# Reading a minibinder interface on a *Pseudomonas* serine protease

The target is a serine protease from *Pseudomonas*, or possibly one domain of it, and serine proteases are enzymes that cut protein chains. The binder is a 72-residue minibinder.

Target sequence: MGSAVQWNEDFAVTVKHIPYLSGAVFKGKADVQFFRHKASSVPAWRGYTPGEELTSVGFNSLYMSVKGTGLALPAMVRLDVKEGNVLYGTHNGALAKGMSGGPVFSADGKVVGINVAFLTRDDVSRLKRQDLLDQPRVSIFLPYAEINREWSRYQASITPTVPPTTKLASR

Starting binder sequence: MKRFRLEVVRRGRDVFIELYDEDGTLLMIHPIPRDSSARRKVRRLVRYLKKLFKESGDEVEVVDVSDSDFSQ

Here is the predicted structure of the unmutated complex.
Amino acid sequence: MGSAVQWNEDFAVTVKHIPYLSGAVFKGKADVQFFRHKASSVPAWRGYTPGEELTSVGFNSLYMSVKGTGLALPAMVRLDVKEGNVLYGTHNGALAKGMSGGPVFSADGKVVGINVAFLTRDDVSRLKRQDLLDQPRVSIFLPYAEINREWSRYQASITPTVPPTTKLASR
Amino acid sequence: MKRFRLEVVRRGRDVFIELYDEDGTLLMIHPIPRDSSARRKVRRLVRYLKKLFKESGDEVEVVDVSDSDFSQ
């Protein structure tokens, strides 16, 4: 069970690990996918700054509204080497099951990313991130910049171009 | 007091619960698989959210745009 956020007037974005959502048009390298969903008014998106107040919203598996407020942490983490150079942001706000894919709001009401998961203490130790052990909770989100990078990959994949050719080396 | 809108929308194989703010901005989407439990899950969520908004002093208008799957 998870949530999603409107990306533009024609598409919404959520985490890739939600198995029941049908009809994704693009699944990214990061834990992200886009699906068609029309809306006439879309939340504003921006990048985040470490130290700012973030609020996560969503519904848990019991369909209760859940809200978690905390601070963006300076740490960024790589979850899987197969994702290449993707780095996830961290925050110390509460995150419950069902909030994955939902919005991370800044204090000014803009969306700065989508929630992915939380890290257990074992996860923090395995990642060798001792700097995160003093936080009461560490939650992971995919920041706007990474979502926008994945969106650009999708757009490139559907844009008609001249047939691919061997790149000419500069002479 | 803030005024929110919840829409329950069927699109394809999914039911979507959509939360709008008073400016009409779509704040959050919650997809629910259209299975045998979907009607119960939607009714529970709508009832809970109406109670939650009332308790916080905010208003919520609920619009059900799919009537065949959610009748009694």

Everything below, structures and verdicts alike, is a structure prediction model's opinion of the interface; none of it was measured in a laboratory.

The binder meets the target with three strands and a helix. Its third strand runs beside the target strand that begins at G2, and binder I29 pairs backbone to backbone with the target's A4. Just before that strand, binder L26 pairs in the same way with the target's S41. On the second strand, F16 and E18 face the target's H37, while the helix places L45 and L49 against the target's F59. The starting design is the first "current lead", and each variant is compared with whichever design holds that place.

## The second strand, facing F35 and H37

Evaluate the effect of F16→M on the predicted affinity of the binder for the target. In the current lead, F16 lies against the target's F35 and H37.

There is no discernible effect on predicted affinity, and the current lead stays. M16 keeps its contact with H37 but gives up F35. Elsewhere, binder L52 comes to rest on the target's S65, while P31 loses a backbone hydrogen bond to Y20. One nonpolar side chain has replaced another, which probably explains why so little changes.

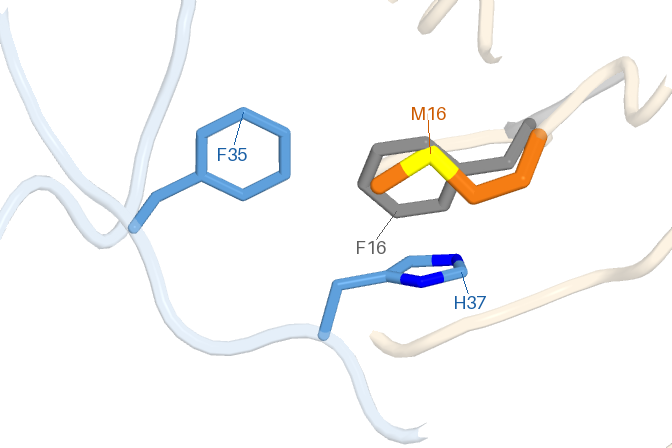
Close-up of F16→M, with the old side chain in gray, the new one in orange and the target's F35 and H37 in blue. The close-ups each come from a single predicted structure, whose polar contacts are dashed; the discussion ignores those that don't recur across predictions.

I was wondering whether F16→R + I32→T makes this binder a weaker one. F16 touches the target's F35 and H37, as before, and I32 on the third strand only grazes Y20.

Yes, it is predicted to be a weaker binder, so the current lead stays. R16 still covers F35 and H37, and it adds hydrogen bonds to H37 and to the backbone of R36. T32 merely brushes M1. Yet the whole binder shifts, and P31 and P33 both lose contacts with the target's Y20. Putting a charge where a nonpolar ring sat may disturb the fit, but the two swaps came together and neither can be blamed alone.

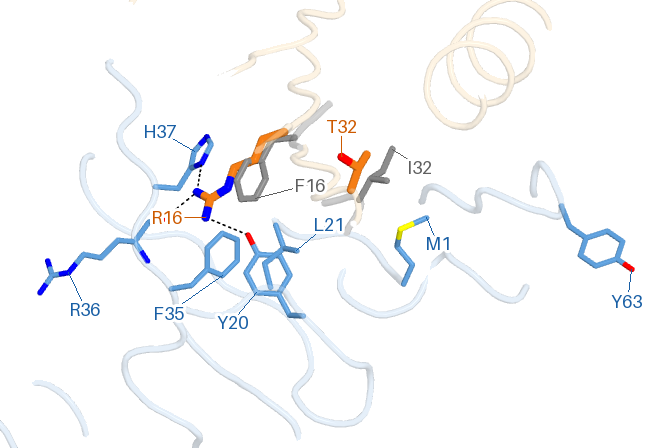
Close-up of F16→R + I32→T, with the target's M1, Y20, L21, F35, R36, H37 and Y63.

## The third strand and the loop before it

How does I29→K look for binding? I29 pairs with the backbone of the target's A4, and its side chain lies against A4, Q6 and H37.

Poor: predicted binding deteriorates badly, and the current lead stays. The model cannot settle on a placement for this variant, so there are no new contacts to interpret. A likely reason is that lysine brings a positive charge to a spot where a nonpolar side chain was in close contact.

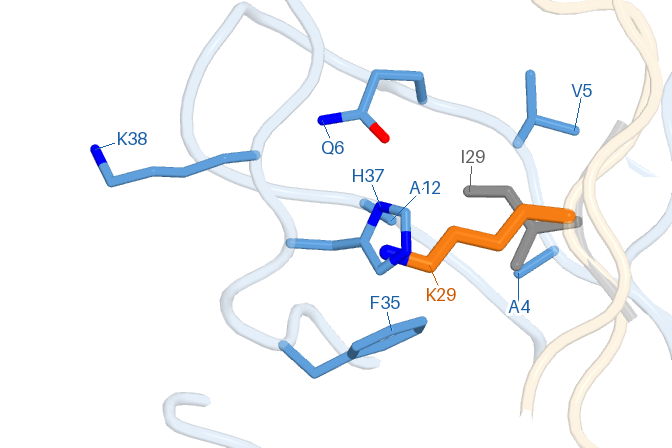
Close-up of I29→K, with the variant laid onto the earlier design's pose and the target's A4, V5, Q6, A12, F35, H37 and K38 shown.

Evaluate the effect of L26→F on predicted affinity. L26 sits in the loop leading into the third strand, where it touches the target's Q6 and shares a backbone pairing with S41.

Predicted affinity falls sharply, and the current lead stays. Again the model finds no placement it trusts. Both residues are nonpolar, so polarity is not the issue; the bulk of the aromatic ring may be, though without reliable contacts that is only a guess.

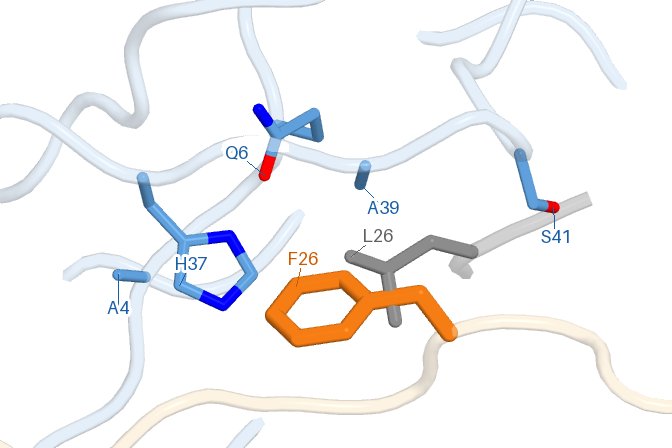
Close-up of L26→F, with the target's A4, Q6, H37, A39 and S41.

## The helix, above F59 and Y63

I was wondering whether K41→R makes the binder weaker. K41 lies near the start of the helix and has no lasting contact with the target.

Not weaker, just equivalent, by the model's reckoning, so the current lead stays. R41 now rests on the target's Y63. The positive charge is kept, and one extra contact at this position seems to count for little.

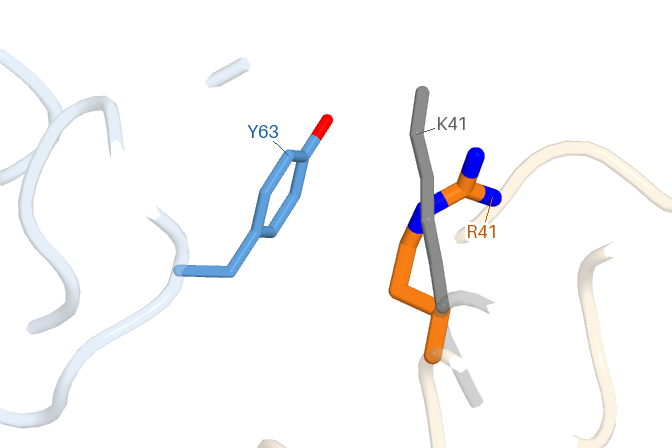
Close-up of K41→R, with the target's Y63.

How does L45→A look for binding? L45 is one helical turn further along, with its side chain against the target's F59.

Promising: predicted binding improves, and this variant becomes the current lead. A45 still touches F59 despite being much smaller. P31 gains contact with the target's Y20, while E18 keeps its hydrogen bond to H37 but no longer lies against it. The smaller side chain may relieve crowding beside F59, although the contacts alone do not prove it.

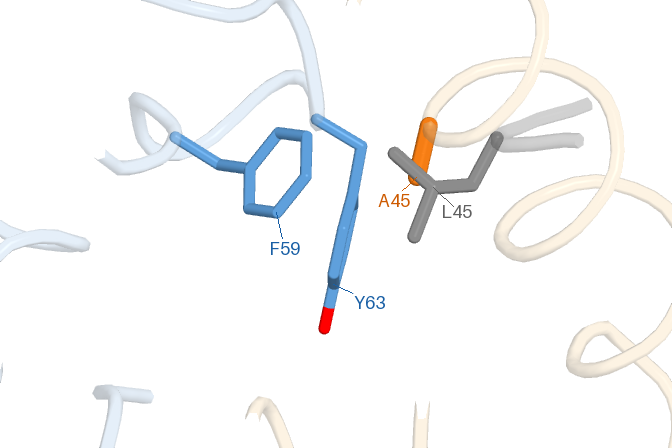
Close-up of L45→A, with the target's F59 and Y63.

## Between strand and helix: E18, Y48 and L26

Evaluate the effect of E18→T on predicted affinity. In the current lead, E18 on the second strand hydrogen-bonds to the target's H37.

Predicted affinity decreases, and the current lead stays. T18 makes no lasting contact with the target. Threonine is shorter than glutamate and uncharged, so the loss of the bond to H37 is the likely cause.

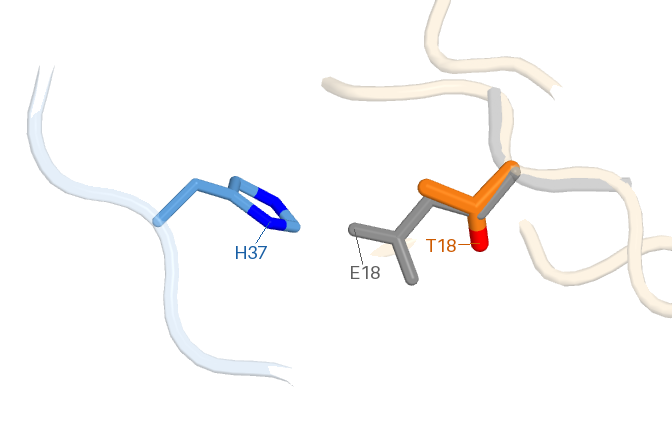
Close-up of E18→T, with the target's H37.

I was wondering whether Y48→L gives a weaker binder. Y48 is on the helix, where its side chain lies against the target's M64 and its backbone hydrogen-bonds to S65.

Yes, a weaker binder is predicted, and the current lead stays. L48 loses both contacts and only skims S61. Farther away, R11 drops a hydrogen bond to the target's H37, and P33 comes off M1. Leucine is nonpolar and cannot form side-chain hydrogen bonds, which may suit this polar stretch of the target poorly.

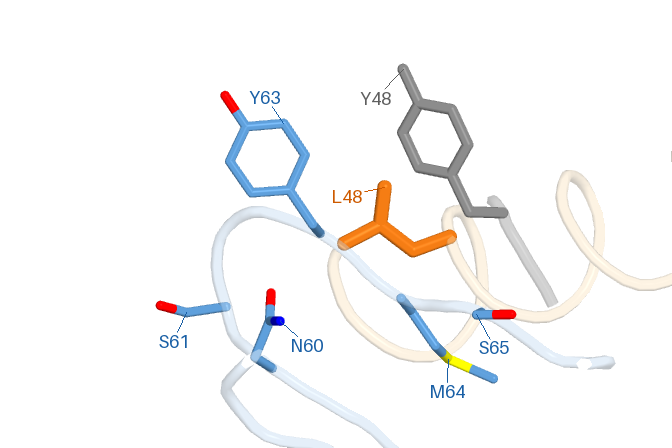
Close-up of Y48→L, with the target's N60, S61, Y63, M64 and S65.

How does E18→Q + L26→M look for binding? E18 bonds to the target's H37. L26 now touches Q6 and A39 and keeps its backbone pairing with S41.

Unremarkable, with predicted binding unchanged, so the current lead stays. Q18 preserves the hydrogen bond to H37, which suggests that the bond matters more than the negative charge. M26 lies against H37 and A39 but loses both Q6 and the pairing with S41, and P31 leaves Y20. Because the swaps are paired, one could be masking the other.

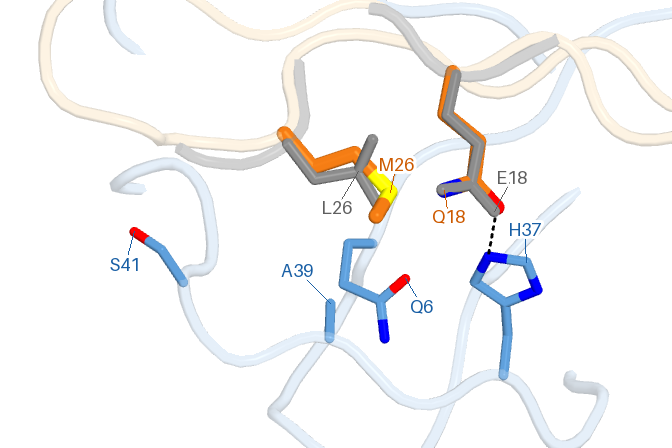
Close-up of E18→Q + L26→M, with the target's Q6, H37, A39 and S41.

## The third strand, beside the target's first residues

Evaluate the effect of H30→G on predicted affinity. H30 hydrogen-bonds to S3 and to the backbone of G2 on the target, and it also lies against G2 and F59.

There is no discernible effect on predicted affinity, and the current lead stays. This is surprising, since glycine has no side chain to replace those contacts, and G30 only grazes M1, G2 and F59. P31, I32 and P33 each lose a contact as well. In return, R11 reaches H37 and the backbone of K38, and I17 touches F59. These gains may offset the losses, but the contacts do not settle the matter.

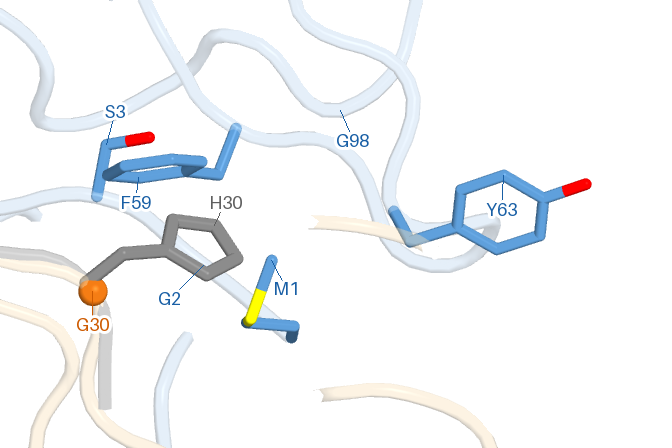
Close-up of H30→G, with the target's M1, G2, S3, F59, Y63 and G98.

I was wondering whether P31→M makes the binder weaker. P31, the next residue along, rests on the target's Y20 and L21.

Not weaker; stronger, in fact, according to the prediction, and this variant becomes the current lead. M31 pairs backbone to backbone with the target's G2 and lies against G2, S3 and A4. On the helix, A45 gains backbone hydrogen bonds to Y63 and S65. Proline has no backbone N–H to offer and methionine does, so the new pairing with G2 is a plausible reason.

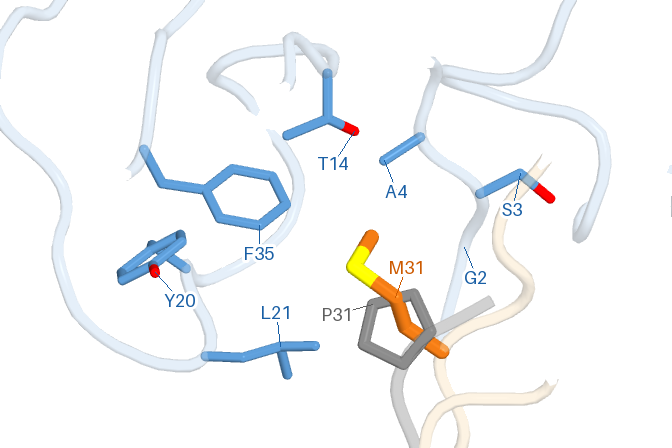
Close-up of P31→M, with the target's G2, S3, A4, T14, Y20, L21 and F35.

## Loop, strand and helix in combination

How does L26→P + K41→H look for binding? L26 touches the target's Q6 and A39 and pairs with S41, while K41 now lies against Y63.

Poor: predicted binding deteriorates badly, and the current lead stays. P26 touches only S41, and its backbone pairing there is gone. H41 keeps its contact with Y63 and adds a hydrogen bond to it. The loss of that pairing cannot be the whole story, because the variant with M26 lost it too and held level. M26 did keep A39, however, which P26 does not, so the missing nonpolar contact may matter. The pairing of swaps leaves this unproven.

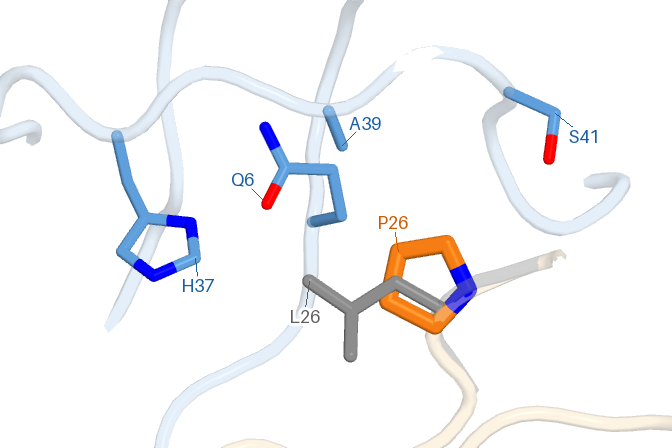
Close-up of L26→P, with the target's Q6, H37, A39 and S41.

Evaluate the effect of M31→R + R44→I on predicted affinity. M31 pairs with the target's G2 and covers G2, S3 and A4. R44, on the helix, hydrogen-bonds to the backbone of L62 and lies against Y63 and M64.

Predicted affinity falls sharply, and the current lead stays. R31 keeps the pairing with G2 but turns toward Y20, L21 and the backbone of P19, leaving S3 and A4. I44 retains only Y63. A45 also loses its bonds to Y63 and S65, and Y48 loses its contact with S65. A charged side chain may be a poor substitute for methionine beside S3 and A4, but this pair cannot show which swap does the harm.

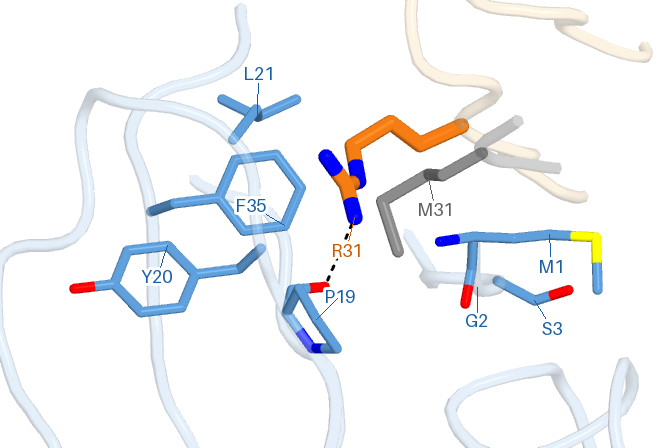
Close-up of M31→R, with the target's M1, G2, S3, P19, Y20, L21 and F35.

## The tail, H37 and the helix

I was wondering whether S68→I makes a weaker binder. S68 belongs to the tail and has no lasting contact with the target.

Not weaker, just equivalent, the model predicts, and the current lead stays. I68 does not touch the target either, which probably explains the result. M31 does pick up contacts with Y20 and F35, without any visible benefit.

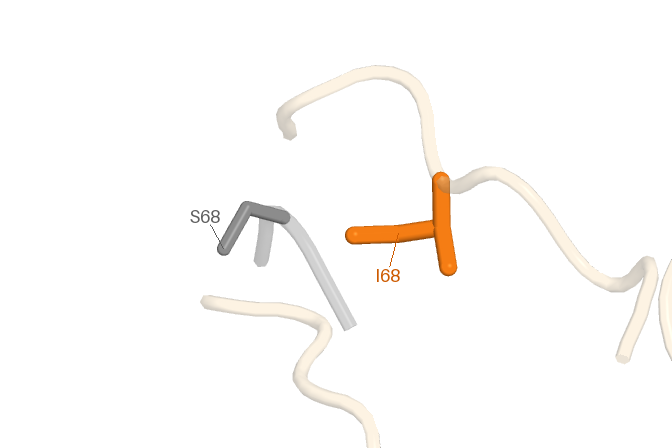
Close-up of S68→I, with the old binder laid onto the new pose and no target residue close enough to be drawn.

How does E18→D look for binding? E18 still hydrogen-bonds to the target's H37.

Unremarkable, with predicted binding unchanged, so the current lead stays. D18 is one carbon shorter, yet it makes the same bond, which likely accounts for the tie. D14 also gains hydrogen bonds to the target's S22, and M31 touches F35.

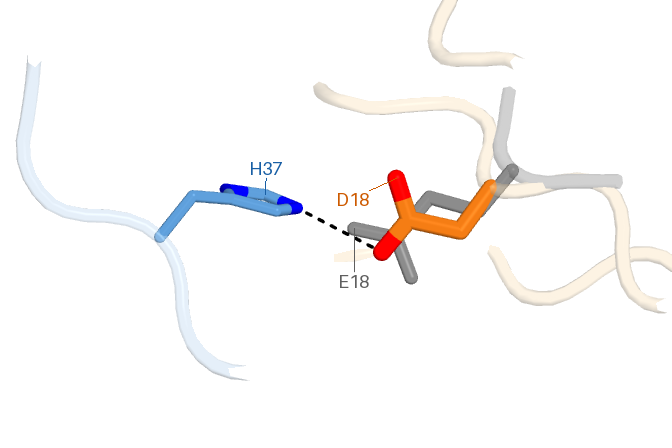
Close-up of E18→D, with the target's H37.

Evaluate the effect of R44→I + Y48→S on predicted affinity. R44 bonds to the backbone of the target's L62 and lies against Y63 and M64, while Y48 touches M64 and S65.

Predicted affinity increases, and this variant becomes the current lead. I44 keeps Y63 only. S48 stays against M64 and hydrogen-bonds to S65 through both its backbone and its side chain. A45 loses its bonds to Y63 and S65, and L49 leaves S65. A small polar side chain plausibly suits S65, but the two swaps are not separated, so the credit is shared.

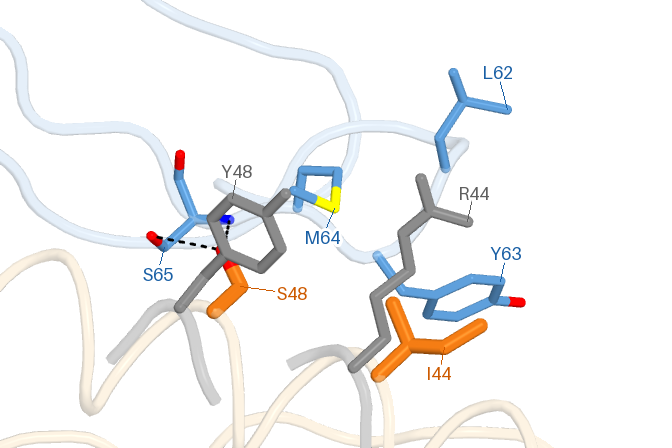
Close-up of R44→I + Y48→S, with the target's L62, Y63, M64 and S65.

## The complete interface

That variant is the overall best. It differs from the starting design by P31→M, R44→I, L45→A and Y48→S, and its predicted binding is far better than the start's.

Final binder sequence: MKRFRLEVVRRGRDVFIELYDEDGTLLMIHMIPRDSSARRKVRIAVRSLKKLFKESGDEVEVVDVSDSDFSQ

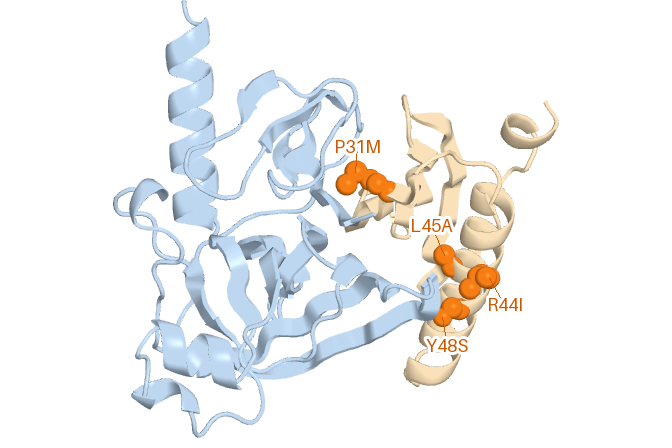
The whole final complex, with the target in pale blue, the binder in pale orange and the side chains that differ from the start as orange spheres.

## What this target wants from a binder

The predictions favor a third strand that pairs closely with the target's first strand. Position 29 should stay nonpolar beside A4, since lysine there is heavily penalized. Position 31 favors methionine over proline, and arginine appears only in a pair that does far worse. Position 30 is more forgiving: histidine and glycine come out level.

In the loop, position 26 favors leucine. Methionine is tolerated alongside E18→Q, phenylalanine is strongly disfavored, and proline is suspect, though it was tried only with K41→H.

On the second strand, position 16 accepts phenylalanine or methionine, while arginine is doubtful because it came with I32→T. Position 18 needs a side chain that can hydrogen-bond to H37. Glutamate and aspartate both serve, as does glutamine in its pair, but threonine does not.

On the helix, a small alanine at position 45 is favored against F59. At position 48, leucine is disfavored, and serine, which bonds to S65, does well together with isoleucine at 44. That success makes R44→I a less likely culprit in its earlier, failed pairing with M31→R, though not a cleared one. Position 41 tolerates lysine or arginine, and position 68 lies outside the interface, so changes there are expected to matter little.

The broad advice is to keep nonpolar side chains where the strands meet, keep the hydrogen bond to H37, and avoid bulk beside F59. A longer list of contacts is not a reliable guide by itself: R16 gained hydrogen bonds in a variant predicted to be weaker, and G30 lost them in one predicted to be level.